# Side-chain changes in an antibody Fv modelled against a bacterial plasmid stabilization protein

Target, a bacterial plasmid stabilization protein: MSVRYTPRARRHLDGIAAFISAHNEEAARRVGVRIRETIELLAEFPRMGHKGTVSHTLEMVVPGLPFIVVYRVDSNGGQENLIVLGIYHCAQLRPAKSQ

Starting Fv: VH: EVQLVQSGPELKKPGASVKVSCKASGYTFTDSIMNWVRQAPGQGLEWMGWIYPGNGETTYADDFKGRFVFSLDTSVSTAYLQISSLKAEDTAVYYCERLKGVSNWGQGTLVTVSS VL: DIQVTQSPSSLSASVGDRVTITCITSTDVLGLFNWYQQKPGKVPKLLISGVTKLQPGVPSRFSGSGSGTDFTLTISSLQPEDVATYYCLQAFSLPSTFGQGTKVEIK

The two are predicted to dock like this:
Amino acid sequence: MSVRYTPRARRHLDGIAAFISAHNEEAARRVGVRIRETIELLAEFPRMGHKGTVSHTLEMVVPGLPFIVVYRVDSNGGQENLIVLGIYHCAQLRPAKSQ
Amino acid sequence: EVQLVQSGPELKKPGASVKVSCKASGYTFTDSIMNWVRQAPGQGLEWMGWIYPGNGETTYADDFKGRFVFSLDTSVSTAYLQISSLKAEDTAVYYCERLKGVSNWGQGTLVTVSS
Amino acid sequence: DIQVTQSPSSLSASVGDRVTITCITSTDVLGLFNWYQQKPGKVPKLLISGVTKLQPGVPSRFSGSGSGTDFTLTISSLQPEDVATYYCLQAFSLPSTFGQGTKVEIK
Repeated sequence: MSVRYTPRARRHLDGIAAFISAHNEEAARRVGVRIRETIELLAEFPRMGHKGTVSHTLEMVVPGLPFIVVYRVDSNGGQENLIVLGIYHCAQLRPAKSQ
Repeated sequence: EVQLVQSGPELKKPGASVKVSCKASGYTFTDSIMNWVRQAPGQGLEWMGWIYPGNGETTYADDFKGRFVFSLDTSVSTAYLQISSLKAEDTAVYYCERLKGVSNWGQGTLVTVSS
Repeated sequence: DIQVTQSPSSLSASVGDRVTITCITSTDVLGLFNWYQQKPGKVPKLLISGVTKLQPGVPSRFSGSGSGTDFTLTISSLQPEDVATYYCLQAFSLPSTFGQGTKVEIK
């Protein structure tokens, strides 16, 4: 199954990479590998993720990291594609605290 | 030489708003993350969140979601922190920090909220 | 949230003494761990990033060590100009968390 990224998902990846590499280049490399491996696994087993909070989306926590891949599976001309919609830090999906 | 120059001190009443500026020079503004850090008088450092000028993505610490908004004007290499509905506990020095392996700090902006 | 416990909260030592400051995180932070120095009346300054990487211009008497959840800043021979408050930061889990700080003074 081919993997495609939305512009939003690409921006999320770029931001994550910039933030982590600003602190630790080796850590940024390892995180990048683990995210990629998780997406590759989802391309083989797309139903591993949990039903997302948005209709027709699935979510998968990146093992050992505080990141969630949000994705869907599209059929396009009889070919299934994994569409990565976003990559979020788990804290970004938490509600705001009372001010 | 890398410089982050912040706007001057502010004296505000509860309920008002403030916008702190952080003007960057000496590097490519879009290449580095910008952290915001708060320090209440006599207290330690508190991480507020970051903004990536390369694409505008933001992340806020939980205590800073809502009333605190990071923004940019890339045409003048400037980051902004806006605080609405100011409370007395918002009295602090607010720092911007550029980080890309190397760290540079603004001089800090004292915001005083007096009841 | 990840808790960061920094110790001691303050210390007083003589010039030439070896000084050790410790931070313990509640979870593994994957080496996303920094040390900062703030001299009295000055802005904070990053000393060490990525657990062990000295920033440009930081004297070699400063070193960082640790892994997983236990991290240490060492000043091998304390100098008068090292009087400051030192903070650790974990940047792995959001929100990033500073330790409470360690105020270092000369006897």

The site centred on a helical stretch of the target running from Arg11 to His23, with Pro66 and His89 nearby. In the starting design, heavy-chain (HC) Asn55 and Glu57 engaged Arg11, while HC Ile33, Trp50 and Tyr52 covered Gly15, Ala18, Phe19 and Ala22 between them. Light-chain (LC) Leu32 and Ala91 met the helix around His23, and LC Phe92 and Leu94 reached Pro66 and His89, respectively.

All structures and outcomes here were computed, so every statement about binding is a prediction and not a measurement. Numbering is sequential along each chain, and residues without an HC or LC label belong to the target. Each mutant was compared with the template, the best design up to that point.

## HC G54K and LC N34D

This pair was predicted to be beneficial and became the template. LC Asn34, in CDR-L1, had only grazed His23, whereas aspartate formed a hydrogen bond with it, a natural pairing of carboxylate and imidazole. HC position 54 made no persistent contact as glycine or lysine. Elsewhere, HC Tyr52 gained contact with Asp14, and HC Lys65 came near the like-charged Arg94. The new hydrogen bond was a plausible source of the gain, although the changes were not tested separately.

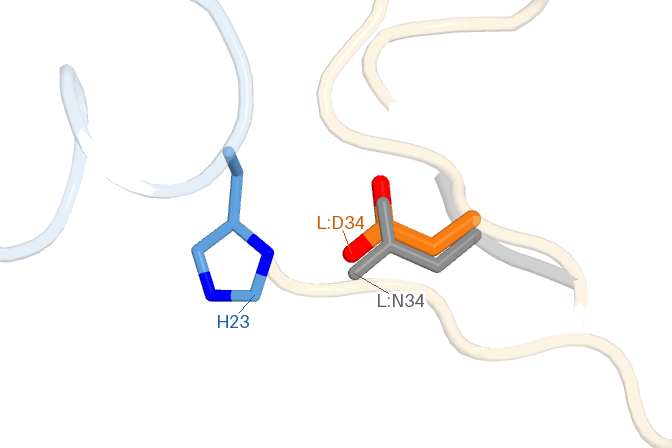
LC N34D beside His23, with the old side chain in gray, the new one in orange and the target in blue. Only one of the repeated predictions is pictured each time, with dashes for its possible hydrogen bonds; some don't hold up in repeat predictions, and the text doesn't count them.

## LC F92I/L94D

Changing these two CDR-L3 residues was predicted to be deleterious. LC Phe92 had covered both Leu65 and Pro66, but isoleucine reached only Pro66. LC Asp94 still lay against His89, yet lacked the leucine's backbone hydrogen bond to it and its contact with Phe19. The template's salt bridge from HC Asp62 to Arg94 also disappeared. Reduced nonpolar cover and a charge placed near Phe19 may both have contributed.

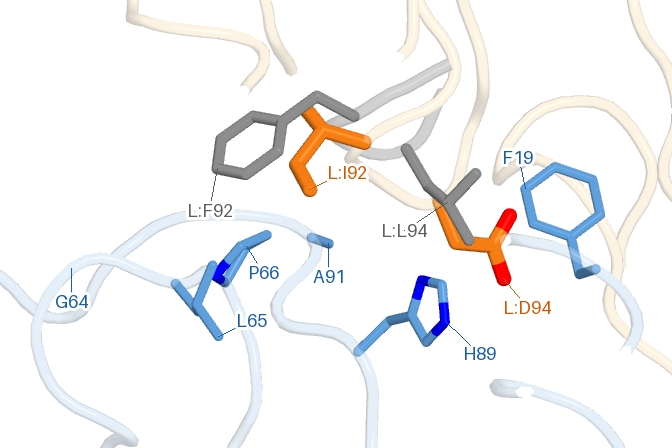
LC F92I/L94D with Phe19, Leu65, Pro66 and His89.

## LC L32F/G50S

The mutant carrying LC L32F/G50S was predicted to be deleterious. LC Phe32 kept the leucine's contacts with Ile20 and Ala27 and extended to Asn24, Ala28 and Val31. LC Ser50, in CDR-L2, retained the backbone hydrogen bond with His23 and added another to the same residue. However, LC Ala91 lost Phe19 and HC Ile33 lost Ala22, suggesting that extra bulk here disturbed the fit along the central helix.

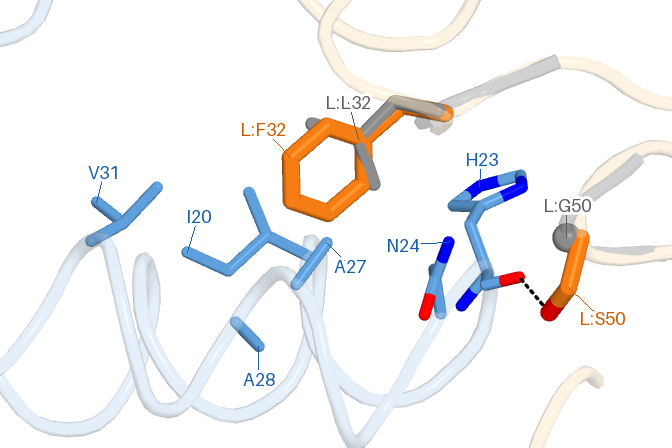
LC L32F/G50S with Ile20, His23, Asn24, Ala27, Ala28 and Val31.

## HC N55W/L99D

A strongly deleterious effect was predicted for HC N55W/L99D, and the complex could not be modelled reliably. In the template, HC Asn55 had hydrogen-bonded to the backbone of Arg11, and HC Leu99 had rested against Ala22 and His23. Tryptophan replaced a compact amide with a large ring, while aspartate put charge in place of a nonpolar contact. Either could have been responsible.

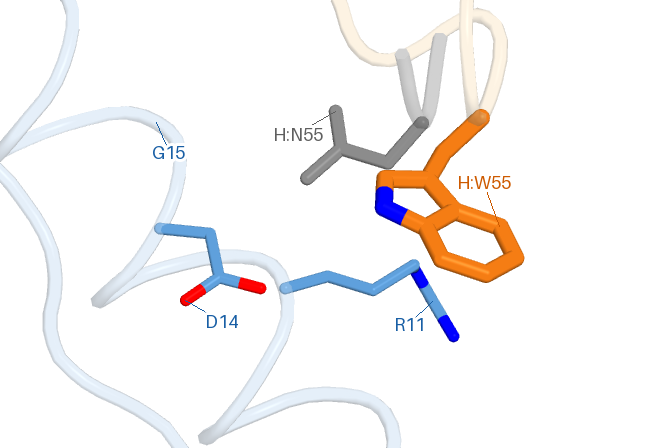
HC N55W laid onto the template's pose, with Arg11, Asp14 and Gly15.

## HC E57Q and LC A91Q

These two glutamines were predicted to be strongly deleterious, leaving the binding mode uncertain. HC Glu57 had formed a salt bridge with Arg11, which a neutral amide cannot reproduce. LC Ala91 had fitted against Phe19 and His23, where a longer polar side chain may have lacked room.

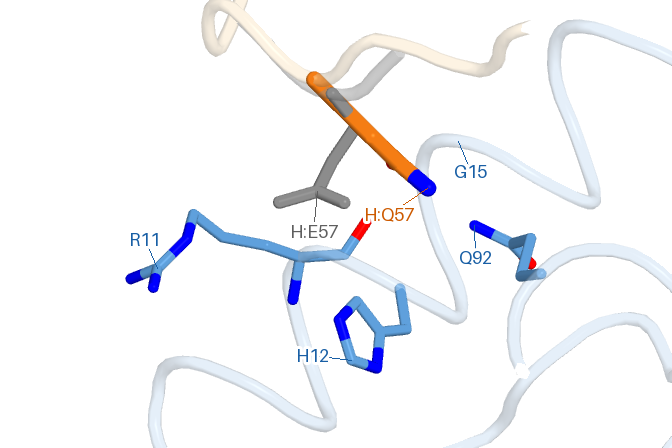
HC E57Q with Arg11, His12, Gly15 and Gln92.

## HC Y52R and LC D34P

In combination, HC Y52R and LC D34P were predicted to be highly deleterious. HC Tyr52 had lain across Asp14, Gly15 and Ala18. Arginine kept Ala18 and formed a salt bridge and a hydrogen bond with Asp14, but left Gly15, and HC Asn55 lost its hold on Arg11. Proline at LC position 34 could not maintain the hydrogen bond to His23. The new charge pair evidently did not offset the accompanying losses.

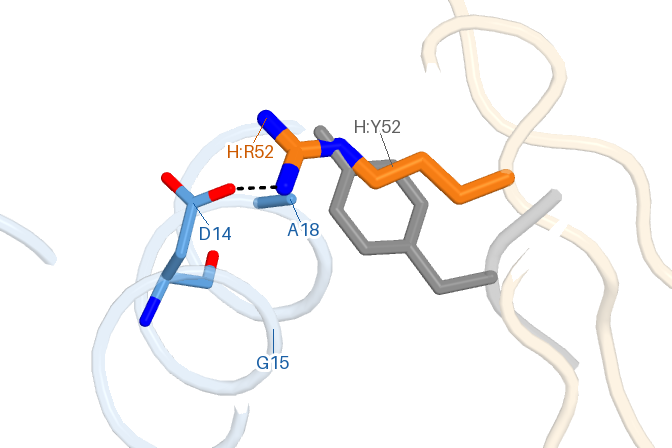
HC Y52R with Asp14, Gly15 and Ala18.

## HC N55L and LC L89I

The prediction for this mutant was deleterious. HC Leu55 still touched Arg11 but, having no polar group on its side chain, lost the hydrogen bond to that residue's backbone. The neighbouring salt bridge from HC Glu57 vanished too. LC position 89 gave up only a marginal contact with His23, so the weakened hold on Arg11 seemed the likelier cause.

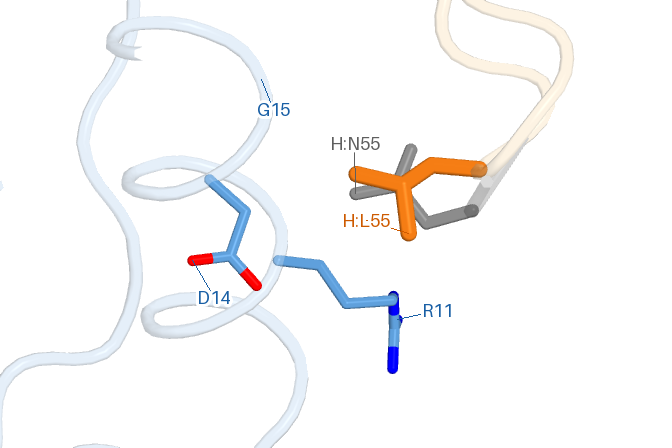
HC N55L with Arg11, Asp14 and Gly15.

## HC W50I/N55Q

This CDR-H2 pair was predicted to be strongly deleterious. HC Ile50 kept Phe19 but no longer covered Gly15, where the absence of a side chain leaves room for a broad ring. HC Gln55 touched Arg11 without the hydrogen bond, suggesting that the length of the amide side chain mattered. Contacts from HC Trp47 to Phe19 and HC Asp62 to Arg94 were also lost, although HC Tyr52 now reached Phe19.

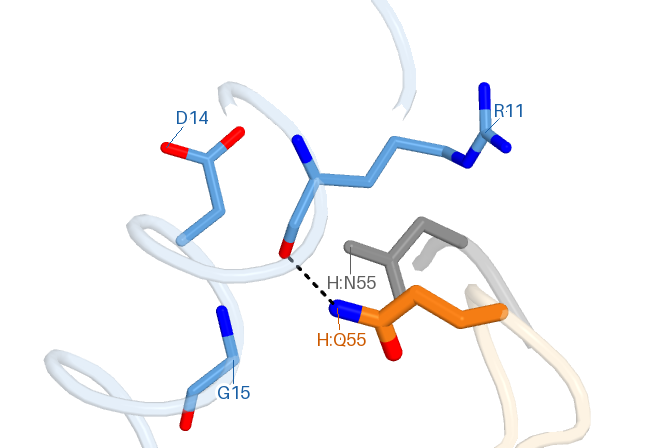
HC N55Q with Arg11, Asp14 and Gly15.

## LC F92M/L94G

LC F92M/L94G was predicted to be neutral, and the template was retained. Methionine, long and nonpolar, covered Leu65 and Pro66 as phenylalanine had. LC Gly94 lost Phe19 and the hydrogen bond to His89, which it now only brushed. Unless methionine compensated for these losses, neither an aromatic ring at LC position 92 nor a large side chain at 94 appeared essential.

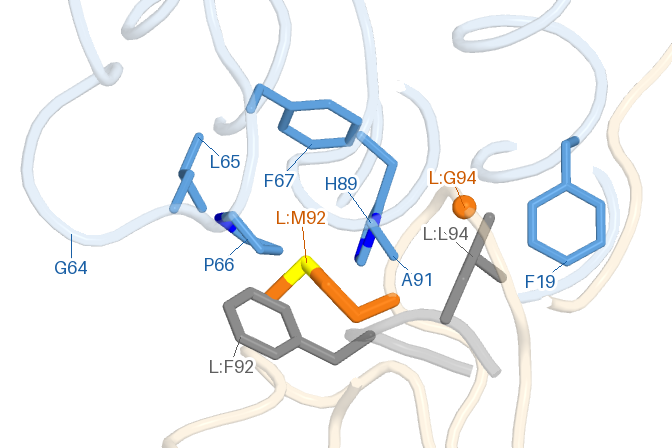
LC F92M/L94G with Phe19, Leu65, Pro66 and His89.

## LC S49N/F92E

Together, these changes were predicted to be strongly deleterious. LC Asn49, in the framework, formed hydrogen bonds to the backbone of Ala22 and His23, where serine had made little contact. LC Glu92, however, left Leu65 and only skimmed Pro66 and His89, and LC Leu32 lost Ala27. A carboxylate probably suited the nonpolar Leu65 and Pro66 patch poorly.

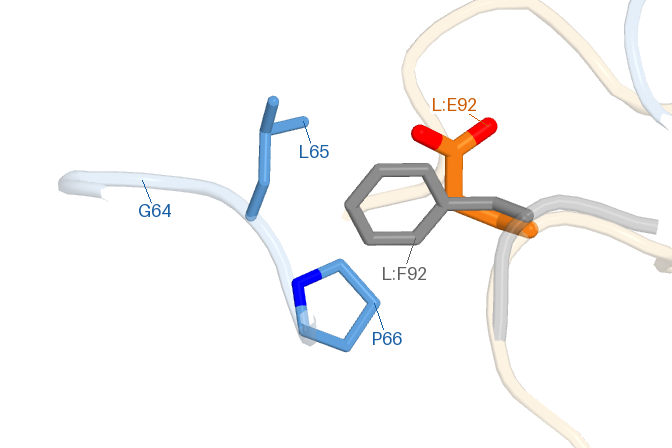
LC F92E with Gly64, Leu65 and Pro66.

## HC I33W/K100I

The predicted effect of HC I33W/K100I was severely deleterious, with no dependable model of the complex. HC Ile33, in CDR-H1, had sat against Ala18, Phe19 and Ala22, while HC Lys100 had scarcely reached Ala22. Tryptophan may have been too large for the space beside the helix, though an effect of the second change on CDR-H3 could not be excluded.

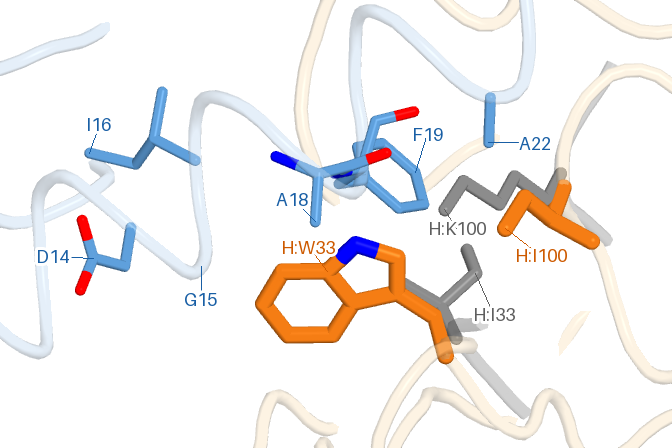
HC I33W/K100I laid onto the template's pose, with Ala18, Phe19 and Ala22.

## LC S49F/S96R

Replacing both serines was predicted to be strongly deleterious and left the Fv without a well-defined placement. LC Ser49 had been in slight contact with His23, and LC Ser96 with Phe19. Both replacements were much larger, and arginine also brought charge toward Phe19. Crowding was a possible explanation, but no contacts were available to confirm it.

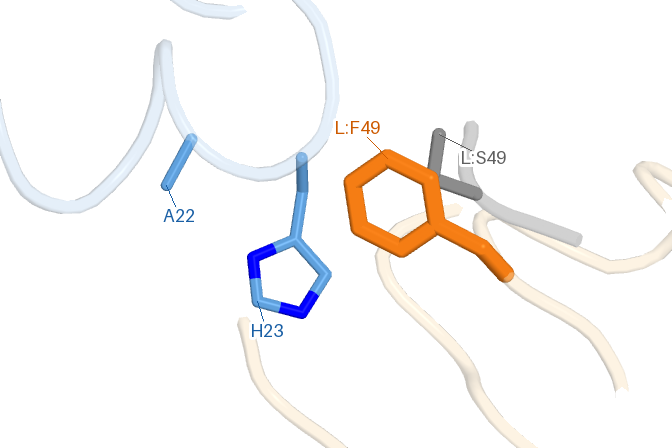
LC S49F with Ala22 and His23.

## LC G31A/S93K

This mutant was predicted to be highly deleterious, and its pose remained unresolved. LC Gly31 had made a backbone hydrogen bond to Asn24, and LC Ser93 had lain at the edge of Pro66 and His89. Alanine may have restricted a backbone conformation open to glycine, or lysine may have fitted poorly. The template's contacts did not distinguish these possibilities.

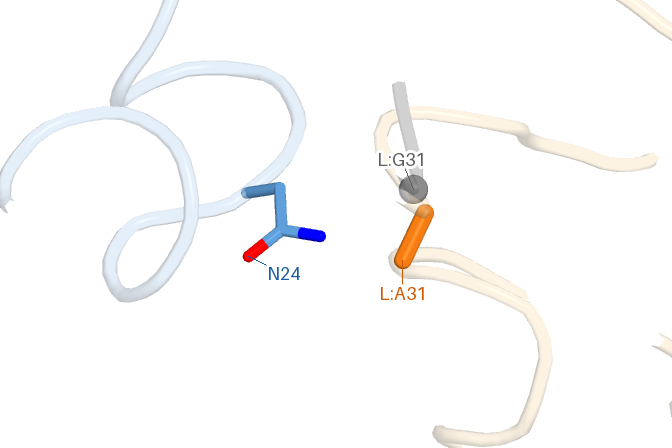
LC G31A laid onto the template's pose, with Asn24.

## LC A91G/F92Y

Though chemically modest, LC A91G/F92Y was predicted to be strongly deleterious and yielded no trustworthy complex. Glycine removed the methyl group from a residue that had met Phe19 and His23, and could have loosened CDR-L3. Tyrosine added a hydroxyl to the ring that had covered Leu65 and Pro66. How the loss divided between them was unclear.

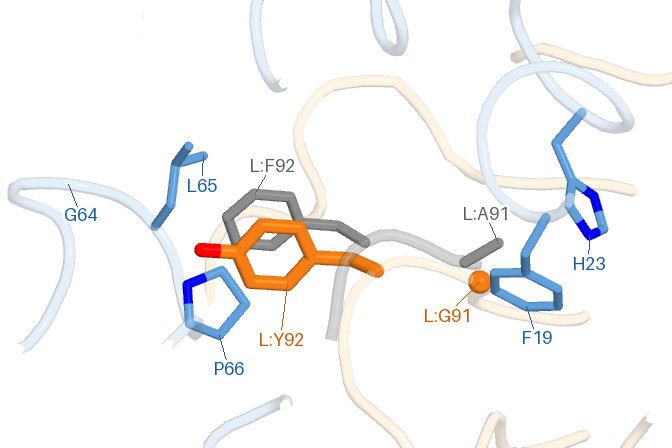
LC A91G/F92Y with Phe19, His23, Leu65 and Pro66.

## HC G101S and LC D34H

A strongly deleterious outcome was predicted for this pair, for which no reliable pose emerged. HC Gly101, in CDR-H3, had formed a backbone hydrogen bond with Ala22, a close approach that even a small side chain might hinder. Histidine at LC position 34 replaced the carboxylate partner of His23 with a bulkier ring.

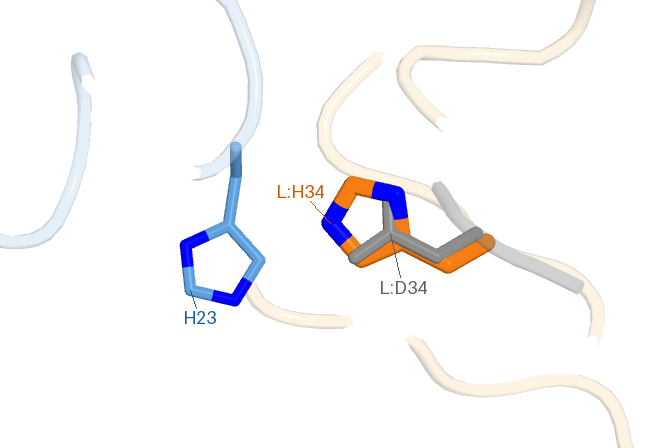
LC D34H beside His23.

## LC L94I/S96V

These CDR-L3 changes were predicted to be beneficial, and the mutant became the template. LC Ile94 preserved the contact and backbone hydrogen bond with His89 but withdrew from Phe19. LC Val96 settled against Phe19, which serine had only grazed, and LC Ser93 gained a hydrogen bond to His89. Some HC contacts were lost, including that of Trp47 with Phe19. A compact nonpolar side chain at LC position 96 plausibly suited the aromatic ring, although neither change was isolated.

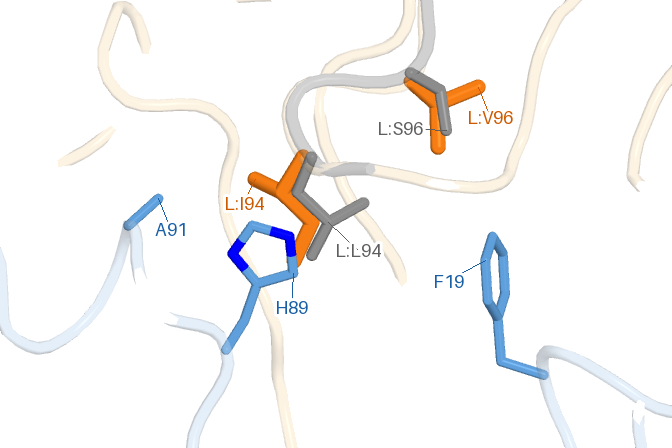
LC L94I/S96V with Phe19, His89 and Ala91.

## HC G101N and LC D34Q

Introducing these two amides was predicted to be deleterious. HC Asn101 lost the backbone hydrogen bond with Ala22 and made only glancing contacts with Ser21, Ala22 and Glu25. LC Gln34 touched His23 without hydrogen-bonding to it, and the bond from LC Ser93 to His89 was lost. Together with HC G101S and LC D34H, this suggested a preference for glycine, aspartate or both.

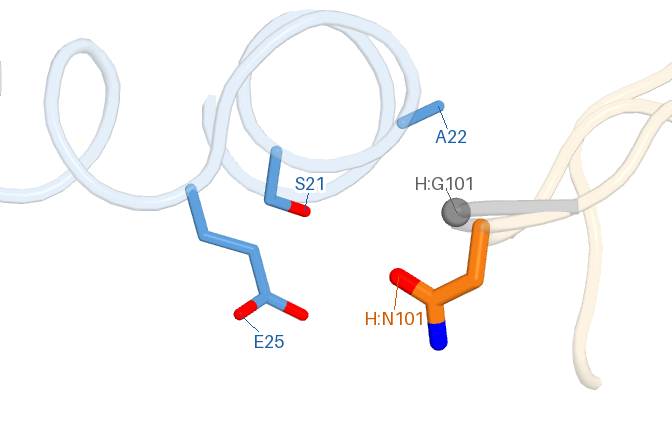
HC G101N with Ser21, Ala22 and Glu25.

## The resulting design

The best design combined HC G54K with LC N34D/L94I/S96V. It was predicted to bind far better than the starting Fv, and its interface was modelled with moderate confidence.

Final Fv: VH: EVQLVQSGPELKKPGASVKVSCKASGYTFTDSIMNWVRQAPGQGLEWMGWIYPKNGETTYADDFKGRFVFSLDTSVSTAYLQISSLKAEDTAVYYCERLKGVSNWGQGTLVTVSS VL: DIQVTQSPSSLSASVGDRVTITCITSTDVLGLFDWYQQKPGKVPKLLISGVTKLQPGVPSRFSGSGSGTDFTLTISSLQPEDVATYYCLQAFSIPVTFGQGTKVEIK

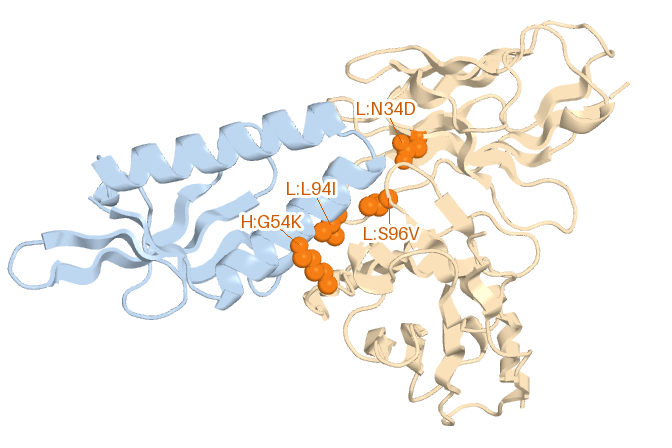
The whole final complex, with the target in pale blue, the binder in pale orange and the side chains that differ from the start as orange spheres.

## What the target wants from a binder

The predictions favored a close nonpolar fit around Gly15, Ala18, Phe19 and Ala22. This came from aromatic rings at HC positions 50 and 52, aliphatic side chains at HC 33 and 99, and compact residues at LC 91 and 96, namely alanine and valine. LC Leu32 continued this surface over Ile20 and Ala27. Leu65 and Pro66 were best covered by phenylalanine or methionine at LC 92. LC 94 was more tolerant, with isoleucine meeting His89 in the best design.

The favored polar partners were HC Asn55 and Glu57 for Arg11, and LC Asp34 for His23. Glycines at HC 101, LC 50 and LC 31 accompanied backbone hydrogen bonds to Ala22, His23 and Asn24, respectively.

Because changes were always paired, these preferences remained inferences. The predictions argued against large side chains beside the central helix, charge against the nonpolar patches, and replacing those glycines or polar partners, even where a mutant gained new contacts in exchange.